# Substitutions in a minibinder against an OsmC family peroxiredoxin

Our target was an OsmC family peroxiredoxin from Hymenobacter.

Target sequence: MKHTLLTFDTDTMQGKVRNTLMGPEYGYTHVVGTSEEDMAVSLPINVVAHLTKSPEQALTDVKAVCQTLNISLKKCAILEVTEALTLSA

Starting minibinder: SEEEEEVRRELRLLMSLKKALQILPPVKLARIEFENPLFPPVAERYREFQKEWEAQGRTIIFVDTIEDENQ

Modelled complex:
């Protein structure tokens, strides 16, 4: 099971990019944890996760969002975790 | 300068990744990929971070691109 975390820097509109990624079209989440509702943990403000998308898809998504917003993606880093996220502890 | 700005962005991403990894349960493998190559001094900082996590029993792999650069 793989989870993908995406962090990015656009200099401007960081929140808009994050919120668009978290919207229904892309489905990213700011909160991770899969056991119990109250064991969910908030990621840092400019980090979002997707439980089923690949790193390649995450890069494509953030580029598409930046293109839609007509802003420049300055840098991004993508973290792939190959274990289940079990933040229930 | 523009190079200094890029270095700051790359270091900011590292800090965000460090925070994210601190809240995750101990994982066996994390793969970190960048769309573009890091500036060499920043790449060194990422490798230092990798060593710190490996000393704690975690494995982190840094990749300059989404996939291996060339086969």
């Amino acid at each position: 099971m793989k989870h993908t975390l995406l962090t990015f820097d656009t200099d401007t509109m960081q929140g808009k990019v994050r919120n668009t990624l978290m919207g229904p079209e892309y489905g990213y989440t700011h909160v991770v944890g899969t056991s119990e509702e109250d064991m969910a943990v908030s990621l840092p403000i400019n980090v979002v996760a997707h439980l089923t998308k690949s790193p390649e898809q995450a890069l494509t998504d953030v580029k598409a969002v930046c293109q839609t917003l007509n802003i420049s993606l300055k840098k991004c880093a993508i973290l792939e975790v190959t274990e289940a996220l079990t933040l229930s502890a | 300068s523009e190079e200094e700005e890029e270095v700051r962005r790359e270091l900011r991403l590292l800090m965000s990744l460090k925070k994210a990894l601190q809240i995750l349960p101990p994982v066996k493998l994390a793969r970190i990929e960048f769309e573009n190559p890091l500036f060499p001094p920043v790449a060194e900082r990422y490798r230092e971070f990798q060593k710190e996590w490996e000393a704690q029993g975690r494995t982190i792999i840094f990749v300059d691109t989404i996939e291996d650069e060339n086969q």

Nothing here was measured at the bench; the structures and the effects on binding are all a model's predictions.

## Round 1: R9D+S16L+I32P+E67N

We begin with R9D+S16L+I32P+E67N, which was predicted to impair binding severely. In the starting design, our first template, R9 formed a salt bridge with target D11, and I32 rested on target L79. The variant could not be placed reliably, so we have no new contacts to inspect. Proline may have disrupted the binder's strand, but its effect was not isolated.

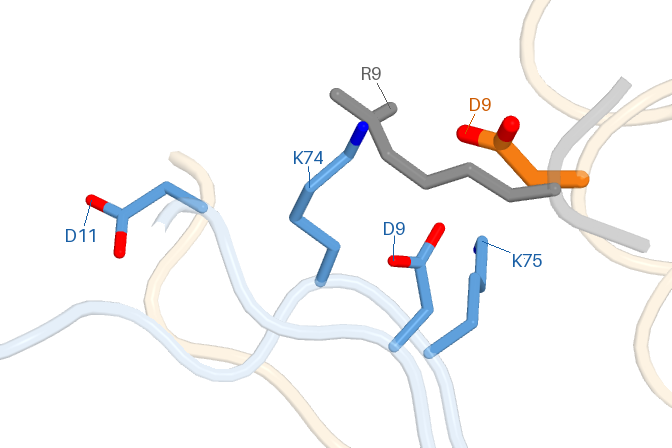
R9D near target D9, D11, K74 and K75, with the old side chain gray, the new one orange and target residues blue. Dashes in these pictures mark polar contacts in a single prediction; some don't hold up in repeat predictions, and the text doesn't count them.

## Round 2: E35S

E35S alone was expected to help. The binder's glutamate had lain against target L59 and paired with target K63. Serine instead hydrogen-bonded to the backbone of target C76, while binder N36 and P37 gained hydrogen bonds to target K75. A smaller residue probably let this loop settle against the edge of the target's strand. This became the template.

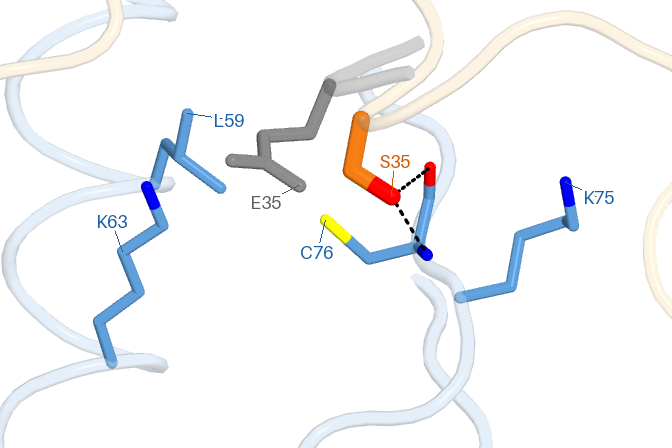
E35S beside target L59, K63, K75 and C76.

## Round 3: P26A+V27I+E33I

Predicted affinity was higher with P26A+V27I+E33I. A26 picked up target T34, and the longer I27 reached target L85 as well as V81. I33 kept the backbone hydrogen bond to target I78 and the contact with target P55, while removing a negative charge near target E56 and E80. Better packing and less repulsion may both have contributed, and all three substitutions were carried forward.

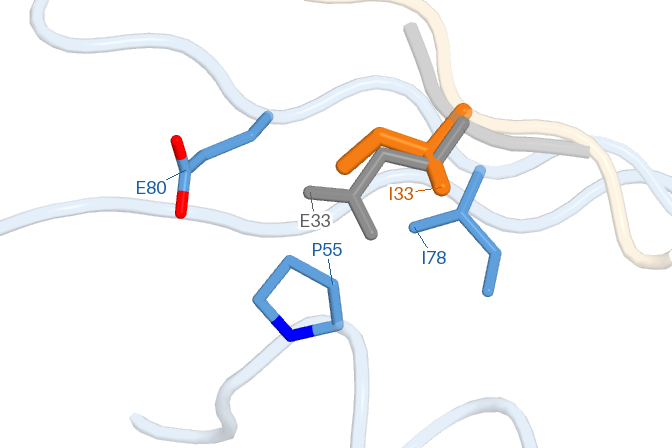
E33I among target P55, I78 and E80.

## Round 4: N36D

N36D left predicted affinity about the same. Aspartate still touched target K75, but the hydrogen bonds to that lysine from binder positions 36 and 37 disappeared, suggesting that they mattered little. The template kept N36.

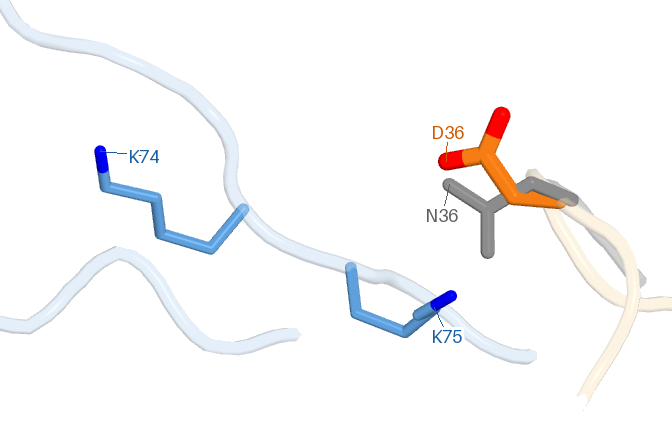
N36D next to target K74 and K75.

## Round 5: R9P+S16Q+I32M

R9P+S16Q+I32M was expected to hurt badly, and no dependable complex emerged. Binder R9 had touched target D9 and K74 and bridged to target D11. Proline cannot make that bridge and, lacking a backbone NH, may have distorted the first helix, although we cannot clear the other substitutions.

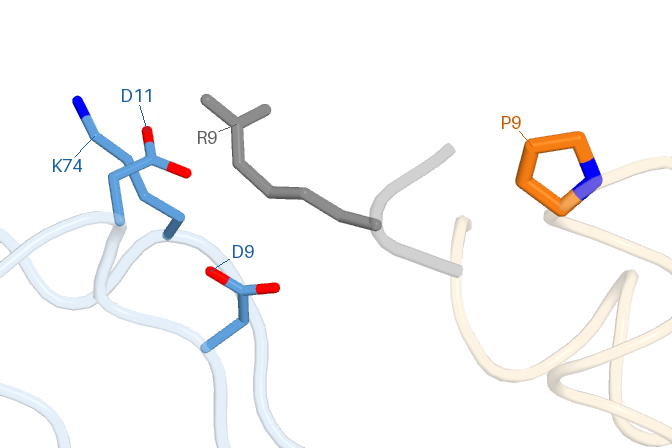
R9P, overlaid on the template's pose, near target D9, D11 and K74.

## Round 6: R9F+R12N+L21T

With R9F+R12N+L21T, predicted affinity was lower. F9 still lay against target D9 and K74, but replacing the arginines removed the salt bridges to target D11 and D9. The shorter T21 only grazed target L79, where leucine had packed. Either the lost charge pairing or the lost hydrophobic contact could account for the decline.

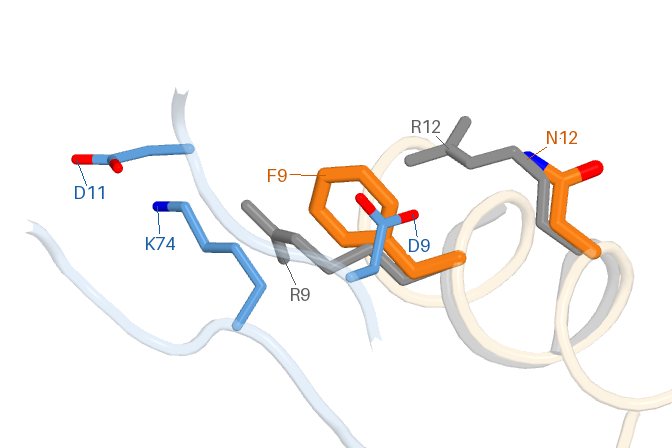
R9F and R12N facing target D9, D11 and K74.

## Round 7: R9E+K19E+I66F

R9E+K19E+I66F was predicted to improve binding and became the template. E9 traded the bridge to target D11 for one to target K74, despite sitting near the like-charged target D9. E19 touched target P44, as lysine had. F66 kept target P55 and L59 and added I78, so its ring plausibly filled that hydrophobic patch better.

We cannot divide the credit. Notice, though, that a negative charge at binder position 9 was acceptable here, so that charge alone is unlikely to explain round 1.

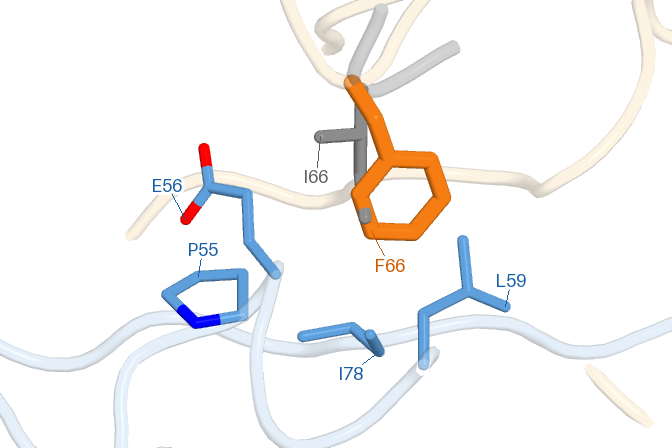
I66F with target P55, E56, L59 and I78.

## Round 8: E19M+R31L+S35N+N36D

Next came E19M+R31L+S35N+N36D, which was expected to hurt. R31 had held target E80 through both a salt bridge and a backbone hydrogen bond. In the variant the binder shifted: L31 paired with the backbone of target I78, and position 35 moved from target C76 to L73 and K74. The strand pairing seems to have slipped into a less favorable register.

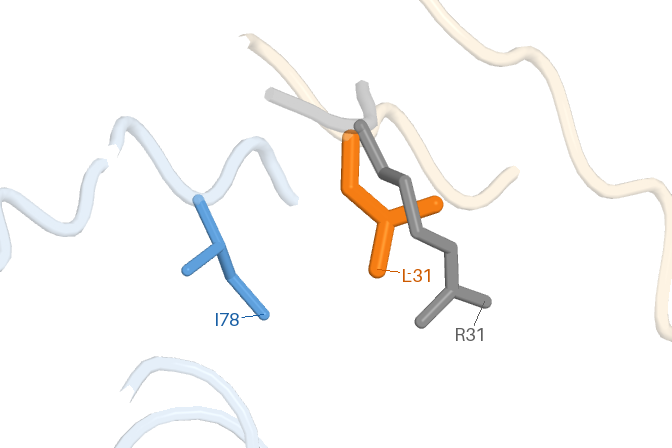
R31L near target I78, with the old binder overlaid on the new pose.

## Round 9: I23H+I27V+R31W

Predicted affinity fell with I23H+I27V+R31W. H23 gave up isoleucine's packing against target V41 and L43, and V27 no longer reached target L85. W31 preserved the backbone bond to target E80 and touched target T82, but could not supply the salt bridge. Each substitution removed something, so any could have contributed.

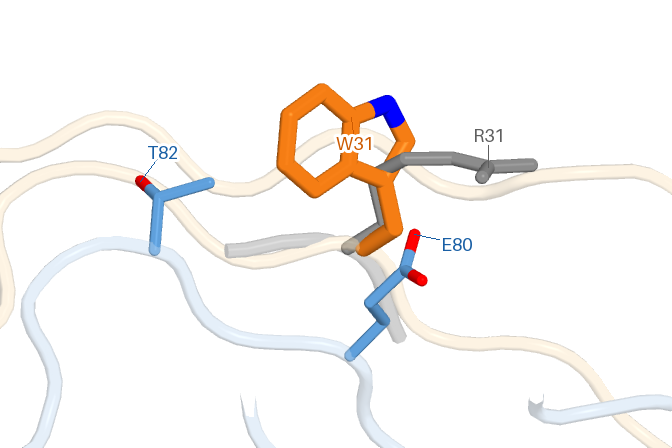
R31W alongside target E80 and T82.

## Round 10: E6Q+A20G+I27N+N36R

E6Q+A20G+I27N+N36R was predicted to impair binding greatly. G20 lost alanine's snug contact with target P44, and N27 put a polar amide against target V81 and A84 while losing target L85. R36 hardly engaged, and a new backbone hydrogen bond from Q6 to target K75 did not compensate. Poorer hydrophobic packing and a helix loosened by glycine are plausible causes.

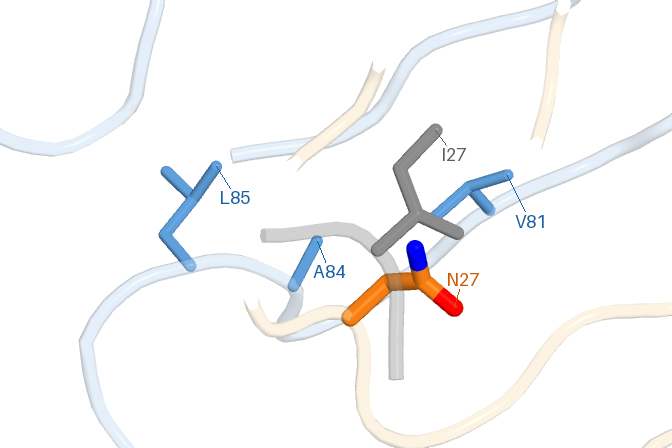
I27N beside target V81, A84 and L85.

## Round 11: E10Q

E10Q made no appreciable difference to predicted binding. Glutamine stayed against target K75 without glutamate's salt bridge, which suggests that this charge pair was dispensable. The template was unchanged.

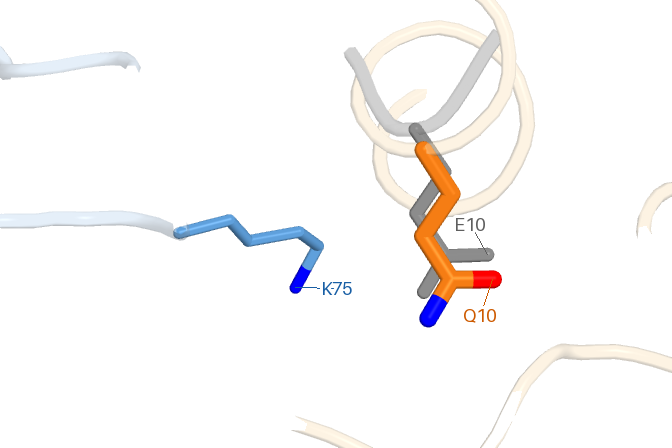
E10Q next to target K75.

## Round 12: N36D

N36D, now on the newer template, was again predicted to be neutral and was not kept. Asparagine had only brushed target K74 and K75, whereas aspartate formed a salt bridge with the latter. Such a bridge may gain little more than it costs to strip water from the charges.

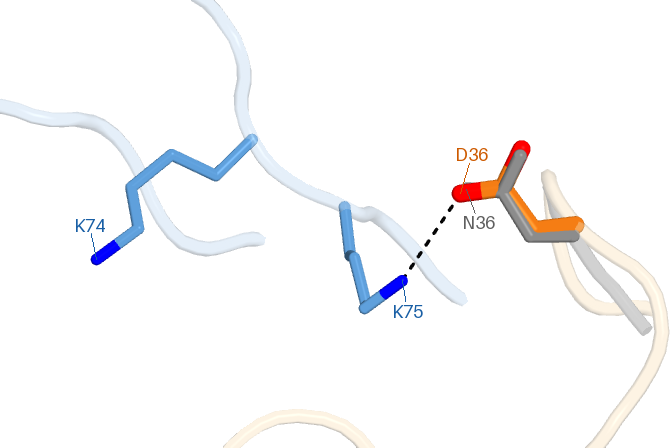
N36D with target K74 and K75.

## Round 13: L13M+L24P+F66I

Predicted affinity was far lower with L13M+L24P+F66I. M13 touched the same target residues as leucine, so the visible losses lay elsewhere. L24 had nestled among target V32, V41 and L85, while proline made no lasting contact. I66 kept target L59 but let go of P55 and I78. Since earlier templates had carried I66, L24P is the stronger suspect.

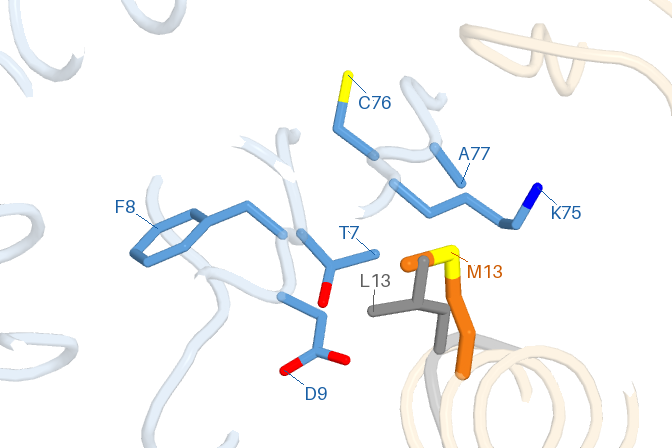
L13M against target T7, F8, D9, K75, C76 and A77.

## Round 14: A30P+S35Y+E67L

A30P+S35Y+E67L was expected to hurt severely, and the binder's position became uncertain. In the template, A30 sat against target L79 and V81, and S35 bonded to the backbone of target C76. A proline in the strand or a bulky tyrosine just beyond it could have spoiled that close approach, but we have no new contacts to check.

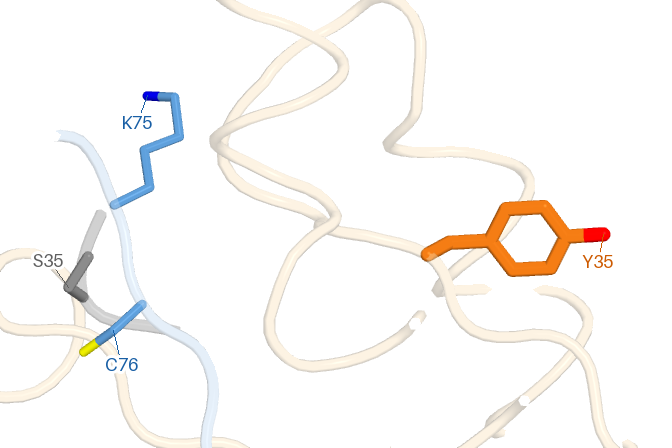
S35Y, superimposed on the template's pose, near target K75 and C76.

## Round 15: E10Q+S16N+L29E+Y46L

E10Q+S16N+L29E+Y46L was expected to help, and all four entered the template. N16 added a hydrogen bond to target T7, which serine had simply touched. Q10 gave up its bridge to target K75, and binder E9 acquired one. Position 29 remained peripheral, and position 46 made no steady contact. With E10Q neutral alone, N16 offers the most visible explanation, though it was never tested separately.

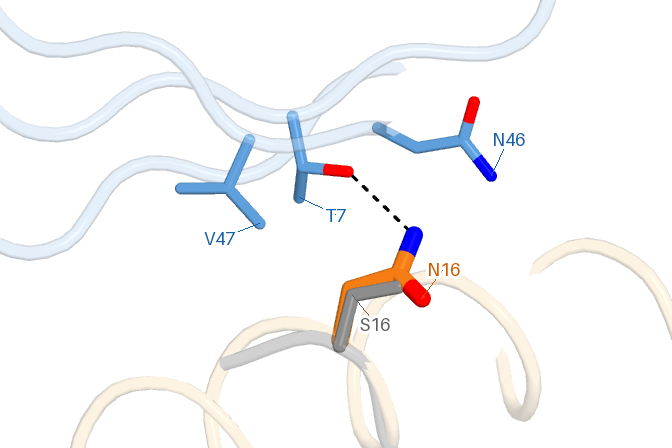
S16N near target T7, N46 and V47.

## Round 16: R12E+L24K+F34L

R12E+L24K+F34L lowered predicted affinity sharply. Reversing the charge at position 12 removed the salt bridge to target D9. K24 found target E83 but abandoned target V41 and L85, while L34 still covered target A77. The new charge pair apparently could not repay those losses.

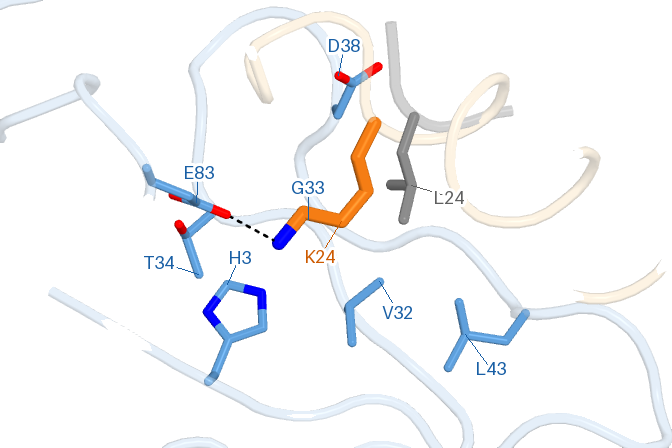
L24K amid target H3, V32, G33, T34, D38, L43 and E83.

## Round 17: I33L

Predicted binding held steady with I33L. Leucine preserved the contact with target P55 and the backbone bond to target I78, and added packing against that residue. Either aliphatic side chain seemed to suit the site, and the template retained isoleucine.

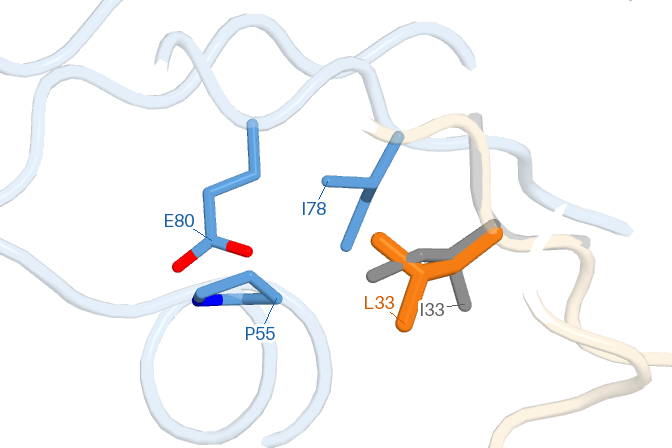
I33L among target P55, I78 and E80.

## Round 18: L17G

L17G was predicted to impair binding. Leucine had spanned target T7 and A77, whereas glycine scarcely reached the target, and binder A30 lost its contact with target L79. Here we can blame a single substitution, although it may have acted through lost packing, a less stable helix or both.

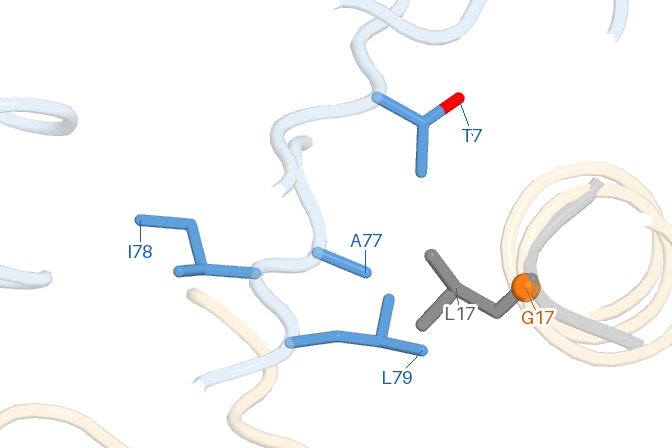
L17G facing target T7, A77, I78 and L79.

## Round 19: E19K+A30L+F34M+S35N

With E19K+A30L+F34M+S35N, predicted affinity was much lower. K19 drew away from target P44, and L30 kept target L79 but lost V81. M34 still touched target A77, and N35 retained the bonds to target C76. These modest contact changes do not explain so large a drop.

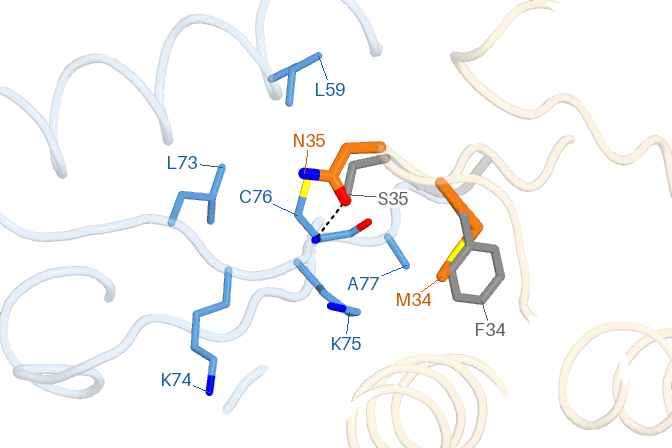
S35N and F34M with target L59, L73, K74, K75, C76 and A77.

## The resulting design

The best design overall was the template from round 15, with predicted binding far better than at the start. It carried R9E+E10Q+S16N+K19E+P26A+V27I+L29E+E33I+E35S+Y46L+I66F, and its interface was modelled with confidence.

Final sequence: SEEEEEVREQLRLLMNLKEALQILPAIKEARIIFSNPLFPPVAERLREFQKEWEAQGRTIIFVDTFEDENQ

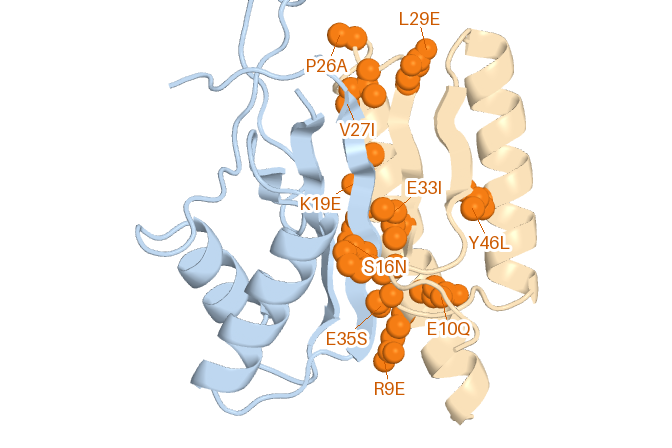
The final complex, with the target pale blue, the binder pale orange and side chains that differ from the start as orange spheres.

## What this target wants from a binder

First, the predictions favored backbone pairing along the target's strand, with binder positions 31, 33 and 35 bonded to target E80, I78 and C76. The preferred side chains were arginine at 31, isoleucine or leucine at 33, and serine at 35, the only gain isolated by a single substitution.

Second, they favored hydrophobic cover around that pairing: binder L13 and L17 over target T7 and A77, binder L21 and A30 on target L79, binder I23 on target L43, binder L24 and I27 around target L85, and binder F66 against target P55, L59 and I78.

Third, polar contacts mattered unevenly. The favored design paired binder R12 with target D9, binder N16 with target T7, and binder E9 with target K74 and K75, while salt bridges from binder positions 10 and 36 made little difference.

As for what to avoid, the predictions disfavored variants with new prolines or glycines in the contacting segments, polar residues at binder positions 21, 23, 24 or 27, or larger replacements for S35. Most of those substitutions came in groups, so treat each as a warning rather than a rule.